The target was an anti-sigma factor antagonist, possibly just one domain of it.

Target sequence: MDIKVHVRESDDDAYVVELGGEIDVYTSPKVKDAITELIDQGHYNLVINLEKVRYIDSTGLGVLIGGLKRVREHGGTVNLVCTNPQIKKIFDITGLVKIFGIYDDETGAQKAFA

Starting minibinder: RIVEEIGNREVKSKEELEKAVEELEKKLEEYFEENGIEYSKESYYDEELDFFVAVYSLPGFWAVLNIAVDGVIKIAIFPRRQ

The two are predicted to dock like this:
Amino acid sequence: MDIKVHVRESDDDAYVVELGGEIDVYTSPKVKDAITELIDQGHYNLVINLEKVRYIDSTGLGVLIGGLKRVREHGGTVNLVCTNPQIKKIFDITGLVKIFGIYDDETGAQKAFA
Amino acid sequence: RIVEEIGNREVKSKEELEKAVEELEKKLEEYFEENGIEYSKESYYDEELDFFVAVYSLPGFWAVLNIAVDGVIKIAIFPRRQ
């Protein structure tokens, strides 16, 4: 039920939201707040690092989709870093791989903003 | 049954996509409301990809509907943990 959220700027004016733990109805507001704050500050190229996330449900996916929707309005996007095959499979099964770039590391995710 | 009918339906144009989105959202949400089923939804339409996704949170399970031009309509259903 706990989630760790760490926000930092990367080298190419992208921002990284590092997440650790489980994203569900109880923890997703913290994730949403972090994404919303970055967007409100004018940062529209976001990397959401899911490497340490071991569970995500509909509320977590909804937060990611909502963030994507907002940054797309400003010409930006959301890229994901995910190495856990169980989490990656959720994005495959749901078809969300069509709208989120999914990368094995942050370097790949950052280069995709080019 | 709704899943089976949807899974066989192919969408071949933007017009078909827009009609499918309207029809399916209406049918699903009317079903939930008529049966007193609480739900919430987050949805997104990507105009460049002609791709629609909706994530539904329901008691006991959650579902993702996606519709794409030149694709088959898909619904993925997941049990909730616990």

All structures and effects here came from prediction rather than measurement, and real binding may differ.

The first mutant changed binder glutamate 42 to tyrosine, tyrosine 56 to threonine, asparagine 66 to aspartate and arginine 81 to tryptophan. Glu42 had packed on target Gly62 and Ile65, Tyr56 grazed target Ser58, Asn66 hydrogen-bonded to the backbone of target Thr94, and Arg81 met target Glu22 and Tyr55. The predicted consequence: binding worsened sharply. No reliable pose emerged, leaving the cause unclear.

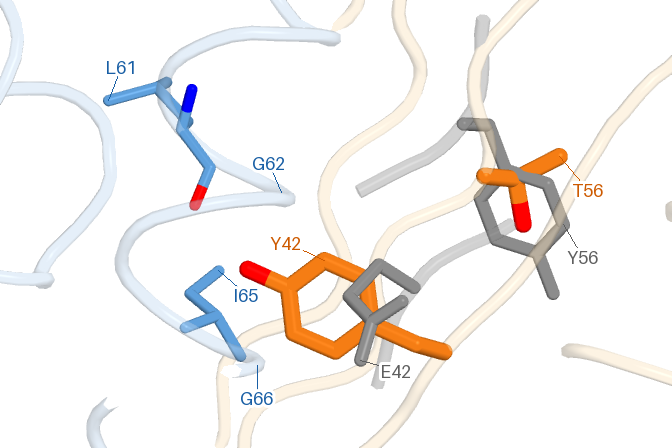
Glutamate 42 to tyrosine and tyrosine 56 to threonine, overlaid on the earlier pose near target Gly62 and Ile65, with old side chains gray, new ones orange and target residues blue. Here and below, any dashes link polar atoms that lie close in one sampled model; only those that persist from model to model count as bonds in the text.

Next came tyrosine 44 to isoleucine, leucine 49 to isoleucine and alanine 76 to leucine. Tyr44, on the first strand, had rested on target Ile65, Leu68, Lys69 and Ile99; Leu49 brushed target Lys98 and Ile99, and Ala76 target Ile93. The modelled outcome was an improvement, making this the baseline. Ile44 kept most of its helical patch, and Ile49 settled against target Lys98. Closer hydrophobic packing may have helped.

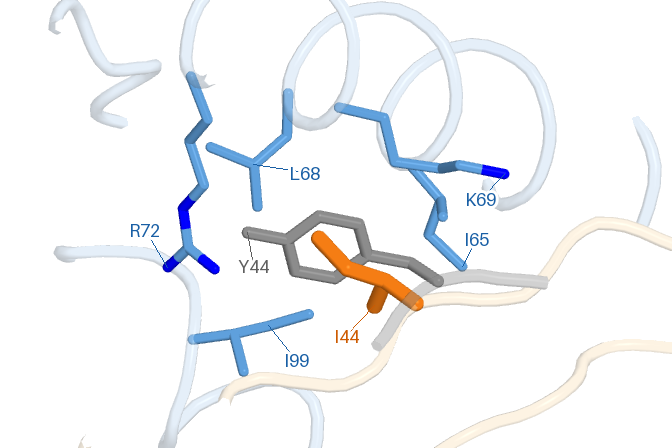
Tyrosine 44 to isoleucine, with target Ile65, Leu68 and Lys69.

Another mutant combined phenylalanine 51 to tryptophan, serine 57 to histidine, tryptophan 62 to phenylalanine and leucine 76 to aspartate. Respectively, these had contacted the target around Ile99, at Ser58, along Asp57, Ser58 and Leu61, and lightly at Ile93 and Thr94. The changes made predicted binding much weaker. Trp51 retained only target Lys98 and Phe62 only target Ser58, suggesting poorer coverage of hydrophobic surface.

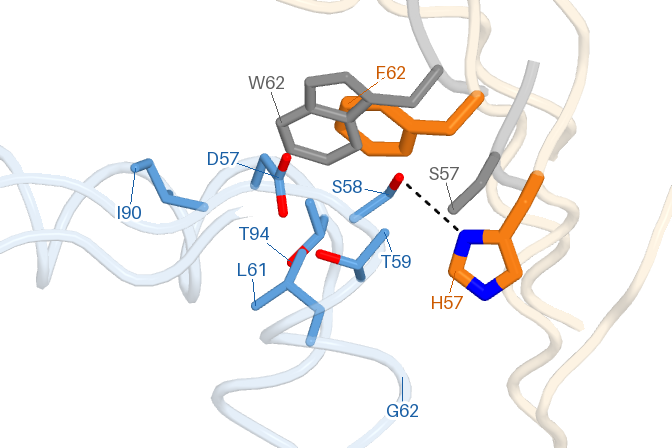
Tryptophan 62 to phenylalanine and serine 57 to histidine, near target Ser58 and Leu61.

Then came aspartate 46 to glutamate, valine 55 to threonine, tyrosine 56 to phenylalanine and serine 57 to glycine. Asp46 had salt-bridged target Arg72, and the others, on the second strand, touched target Ser58. Bottom line: far poorer predicted binding. The pose became uncertain; glycine, a poor strand former, may have contributed.

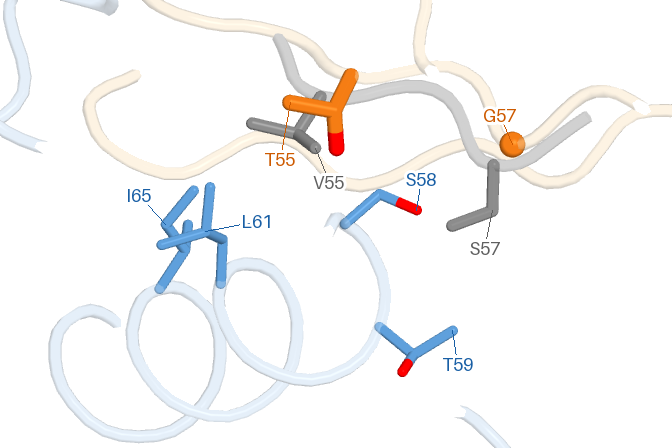
Valine 55 to threonine and serine 57 to glycine, on the earlier pose near target Ser58.

Valine 55 to proline was paired with leucine 76 to valine. Val55 had packed on target Ser58 and Ile65, while Leu76 skimmed target Ile93 and Thr94. The computed call was a large loss, without a dependable pose. Proline lacks a backbone NH and probably disrupted the sheet.

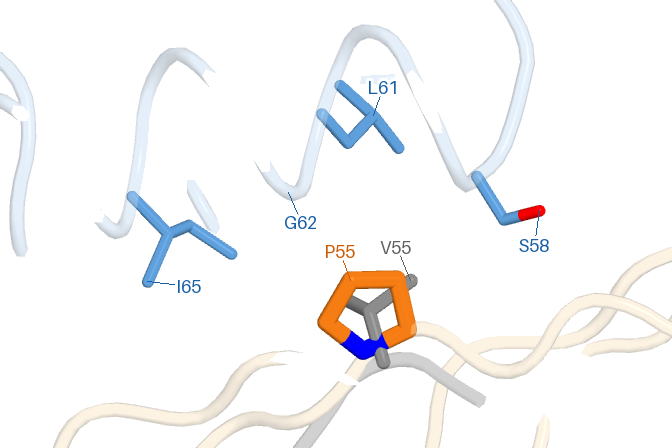
Valine 55 to proline, near target Ser58 and Ile65.

The next changes were phenylalanine 51 to isoleucine, asparagine 66 to tryptophan, leucine 76 to valine and arginine 81 to histidine. Respectively, these had met the target around Ile99, at Thr94's backbone, lightly at Ile93 and Thr94, and at Glu22 and Tyr55. In the model, binding worsened greatly. Ile51 held only target Lys98, Trp66 found no stable partner, and His81 lost the salt bridge; the losses probably added up.

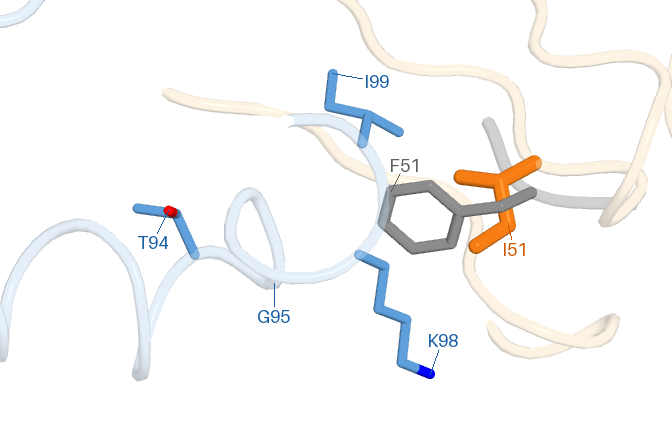
Phenylalanine 51 to isoleucine, near target Lys98 and Ile99.

Tyrosine 31 to phenylalanine and glycine 71 to serine, both outside the interface, accompanied serine 57 to aspartate and asparagine 66 to arginine. Ser57 had hydrogen-bonded to target Ser58, and Asn66 to target Thr94. The predicted outcome was an improvement, and the baseline advanced. Binder Asp57 kept its bond, while Arg66 and Leu76 packed on target Thr94, perhaps offsetting the bond lost there.

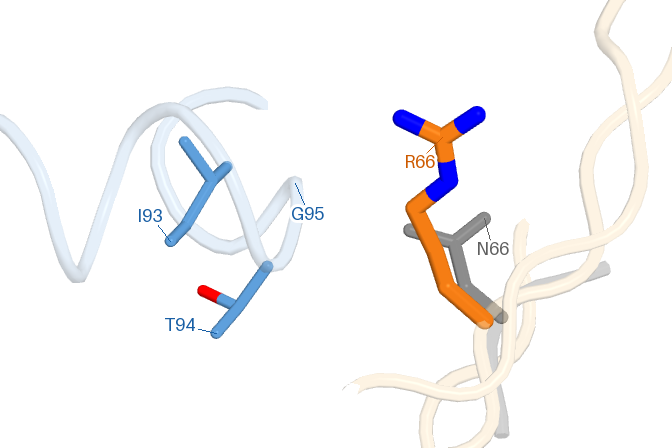
Asparagine 66 to arginine, beside target Thr94.

Serine 43 to aspartate came with valine 55 to leucine. Ser43's backbone had hydrogen-bonded to target Lys69, and Val55 lay against target Ser58. This pair made expected binding much weaker. No trustworthy pose remained; possibly the site required valine's compact shape.

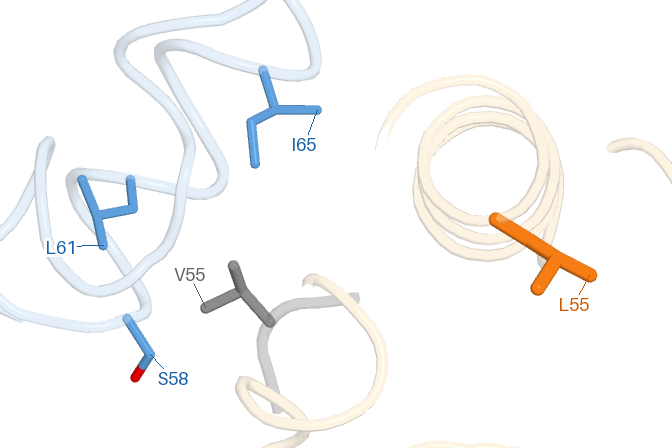
Valine 55 to leucine, on the earlier pose near target Ser58 and Ile65.

Glutamate 10 to lysine and aspartate 50 to tyrosine altered residues without steady target contacts. Bottom line: predicted binding essentially unaffected, baseline retained. Neither replacement engaged the target, which probably explained the tolerance.

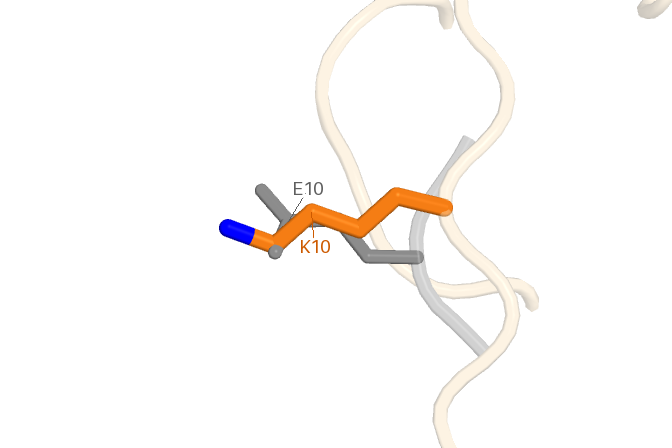
Glutamate 10 to lysine, with no target residue nearby.

Next were serine 43 to threonine, isoleucine 44 to arginine, leucine 76 to arginine and arginine 80 to glutamine. Respectively, these had engaged target Lys69, the Ile65 patch, Thr94, and Asp57 with Ser58. The modelled call was a heavy loss, with no credible pose. Putting charges at hydrophobic packing positions was a likely cause.

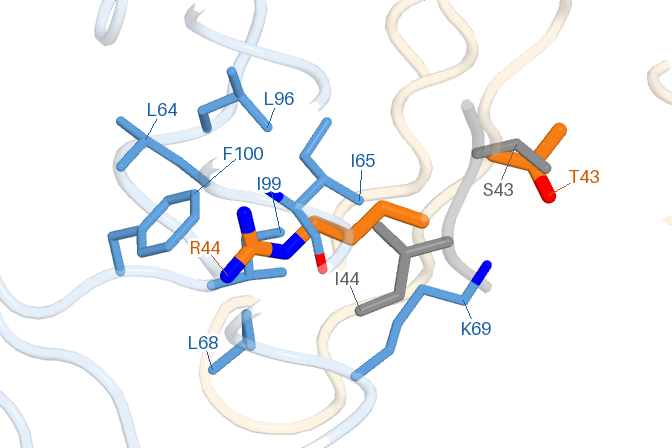
Isoleucine 44 to arginine and serine 43 to threonine, on the earlier pose near target Ile65 and Leu68.

Arginine 1 to glycine and leucine 17 to phenylalanine involved a terminal and a helical residue, neither steadily touching the target. As for the consequences, predicted binding improved, and both entered the baseline. The contacts did not change and offered no explanation.

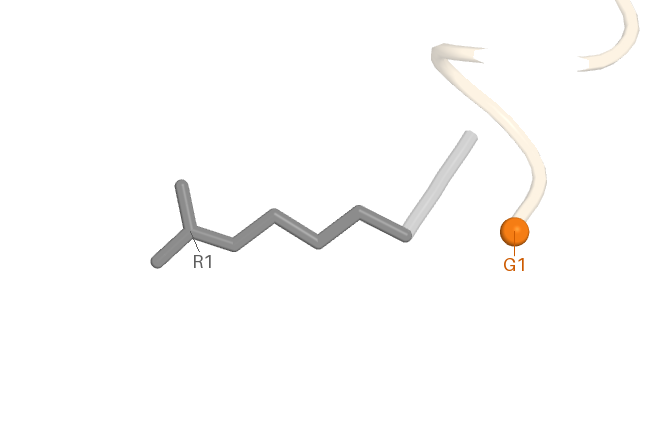
Arginine 1 to glycine, with no target residue nearby.

Arginine 80 to valine and arginine 81 to leucine replaced loop residues salt-bridged to target Asp57 and Glu22, respectively. The computed outcome was a loss. Leu81 still held target Tyr55, but Val80 made only glancing contact. Short nonpolar side chains apparently could not replace the polar interactions.

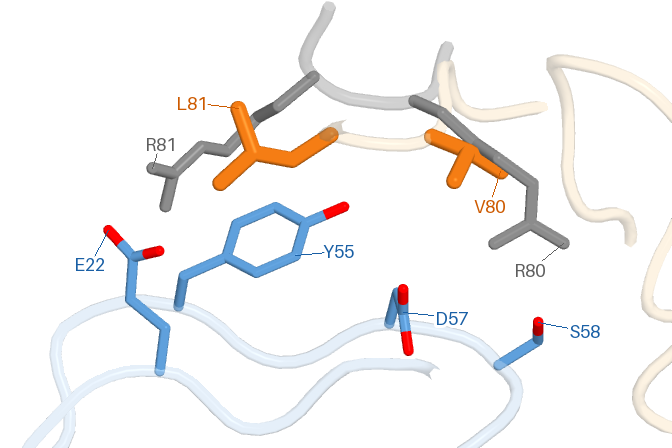
Arginine 80 to valine and arginine 81 to leucine, near target Glu22, Tyr55 and Asp57.

Aspartate 46 to asparagine and valine 55 to alanine altered the partners of target Arg72 and Ser58. They made predicted binding far weaker. Both replacements scarcely reached the target, suggesting that the charge, the bulk or both had mattered.

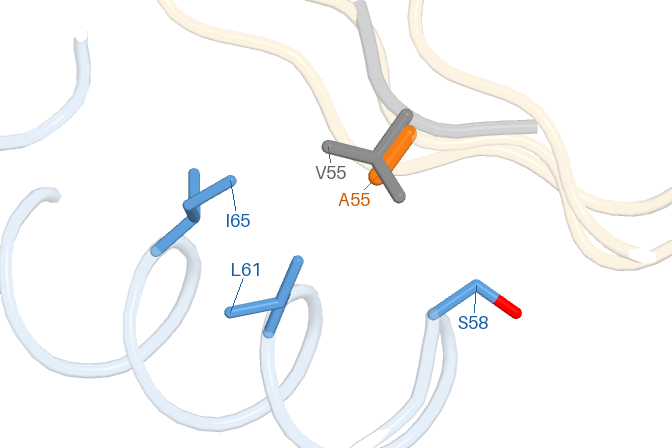
Valine 55 to alanine, near target Ser58.

Isoleucine 44 to tyrosine came with tryptophan 62 to isoleucine. Ile44 had covered the target's Ile65 patch, and Trp62 target Asp57, Ser58 and Leu61. Bottom line: much poorer expected binding. Tyr44 kept its packing and hydrogen-bonded to target Arg72, but Ile62 lost target Leu61, making the missing tryptophan the likelier cause.

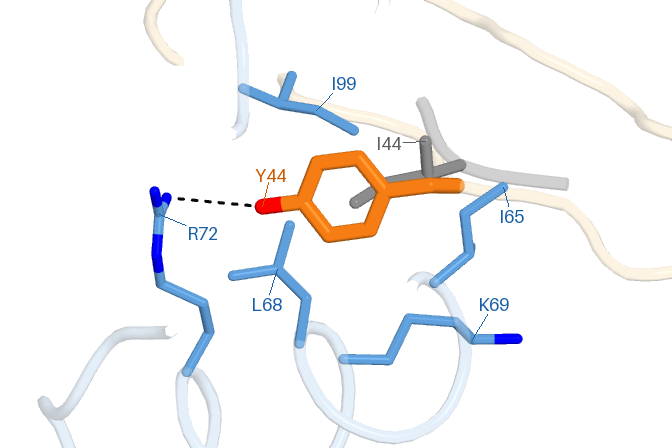
Isoleucine 44 to tyrosine, with target Ile65 and Arg72.

Then came isoleucine 44 to methionine, aspartate 57 to leucine, leucine 76 to isoleucine and phenylalanine 78 to methionine. Ile44 had occupied the target's Ile65 patch, binder Asp57 bonded to target Ser58, and the others packed around target Ile93. The predicted call was a large loss. Leu57 shifted to target Val25 and Thr59, Ile76 and Met78 loosened, and Arg80 lost its salt bridge, suggesting a poorer overall fit.

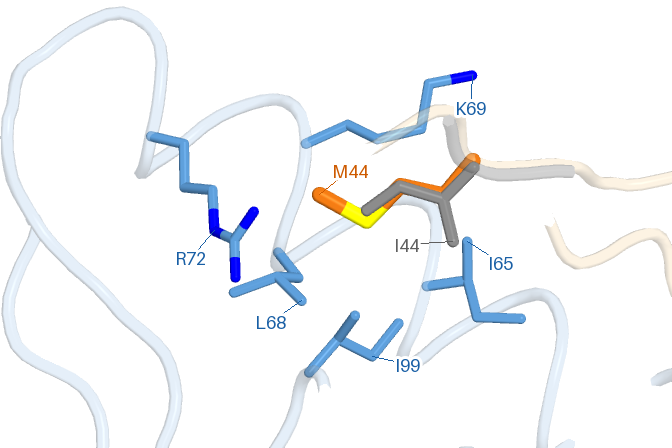
Isoleucine 44 to methionine, near target Ile65 and Leu68.

Glutamate 4 to lysine, glutamate 10 to lysine, aspartate 50 to tyrosine and glycine 60 to lysine all lay outside the interface. In the model, binding roughly held, and the baseline stayed. The replacements remained clear of the target, so the added positive charge apparently mattered little.

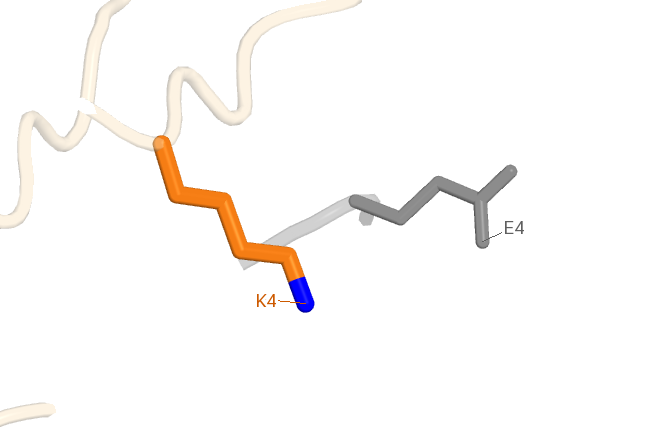
Glutamate 4 to lysine, with the old binder overlaid on the new pose and no target residue nearby.

Tryptophan 62 to alanine and arginine 81 to asparagine shortened the residues covering target Asp57, Ser58 and Leu61, and target Glu22 and Tyr55. The predicted outcome was a steep loss. Ala62 merely grazed target Ser58 and Asn81 disengaged, both presumably too short.

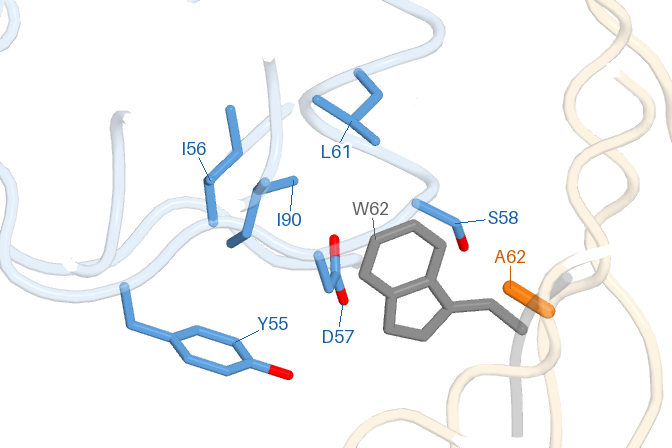
Tryptophan 62 to alanine, near target Ser58 and Leu61.

Glutamate 34 to lysine and alanine 68 to glutamate, neither previously in steady contact, joined arginine 66 to asparagine and arginine 80 to tyrosine. Arg66 had packed on target Thr94; Arg80 bonded to target Asp57 and Ser58. These made modelled binding stronger, giving a new baseline. Glu68 salt-bridged target Lys98, Asn66 regained its bond to the target backbone, and Tyr80 packed on target Asp57 while bonding to Ser58. The added polar pairings probably helped.

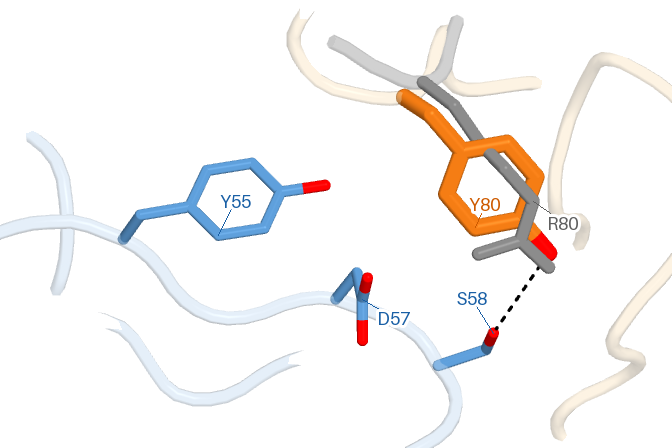
Arginine 80 to tyrosine, with target Asp57 and Ser58.

Glutamate 68 to aspartate, phenylalanine 78 to valine and tyrosine 80 to methionine altered the partners of target Lys98, of Ile93 and Thr94, and of Asp57 and Ser58. Bottom line: far poorer predicted binding. Asp68 kept the salt bridge, but Val78 lost contact and Met80 lacked the hydrogen bond, pointing toward the aromatic replacements.

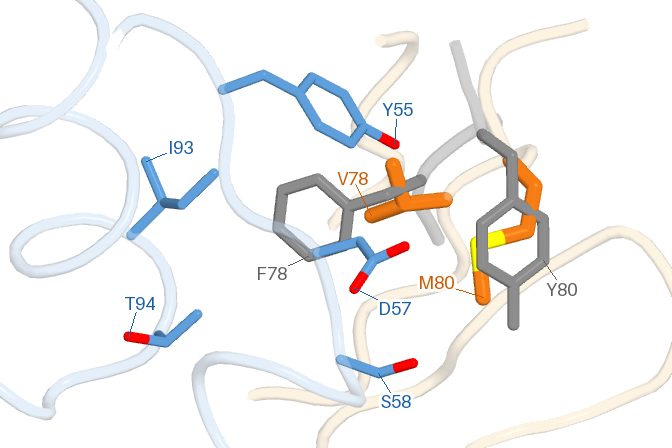
Tyrosine 80 to methionine and phenylalanine 78 to valine, near target Ser58 and Ile93.

The best design was therefore the baseline that introduced Glu68 and Tyr80, with a confident modelled interface and predicted binding far better than the start.

Final sequence: GIVEEIGNREVKSKEEFEKAVEELEKKLEEFFEKNGIEYSKESIYDEEIDFFVAVYDLPGFWAVLNIEVDSVIKILIFPYRQ

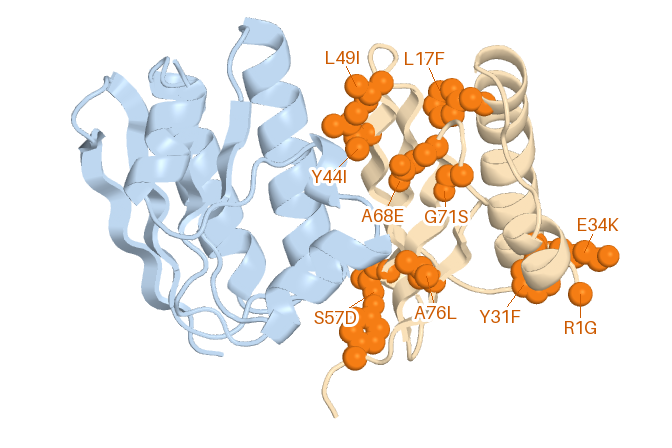
The final complex, with the target pale blue, the binder pale orange and side chains differing from the start as orange spheres.

The predictions favored a sheet presenting well-fitted hydrophobic side chains to the target's helices, though no change was tested alone. That meant binder Ile44 on target Ile65 and Leu68, Phe51 around target Ile99, compact Val55 at target Ser58, broad Trp62 reaching target Leu61, and Leu76 and Phe78 on target Ile93 and Thr94.

Around that core, they favored acidic binder residues at 42, 46 and 68 facing target Lys69, Arg72 and Lys98, and Arg81 facing target Glu22 and Asp24. Binder Asn66 and Tyr80 supplied hydrogen bonds to target Thr94 and Ser58. The changes to avoid, by these predictions, were replacing Val55 or Phe51, shrinking Trp62 or Phe78, putting charge at 44 or 76, and giving up the salt bridges of Asp46 and Arg81.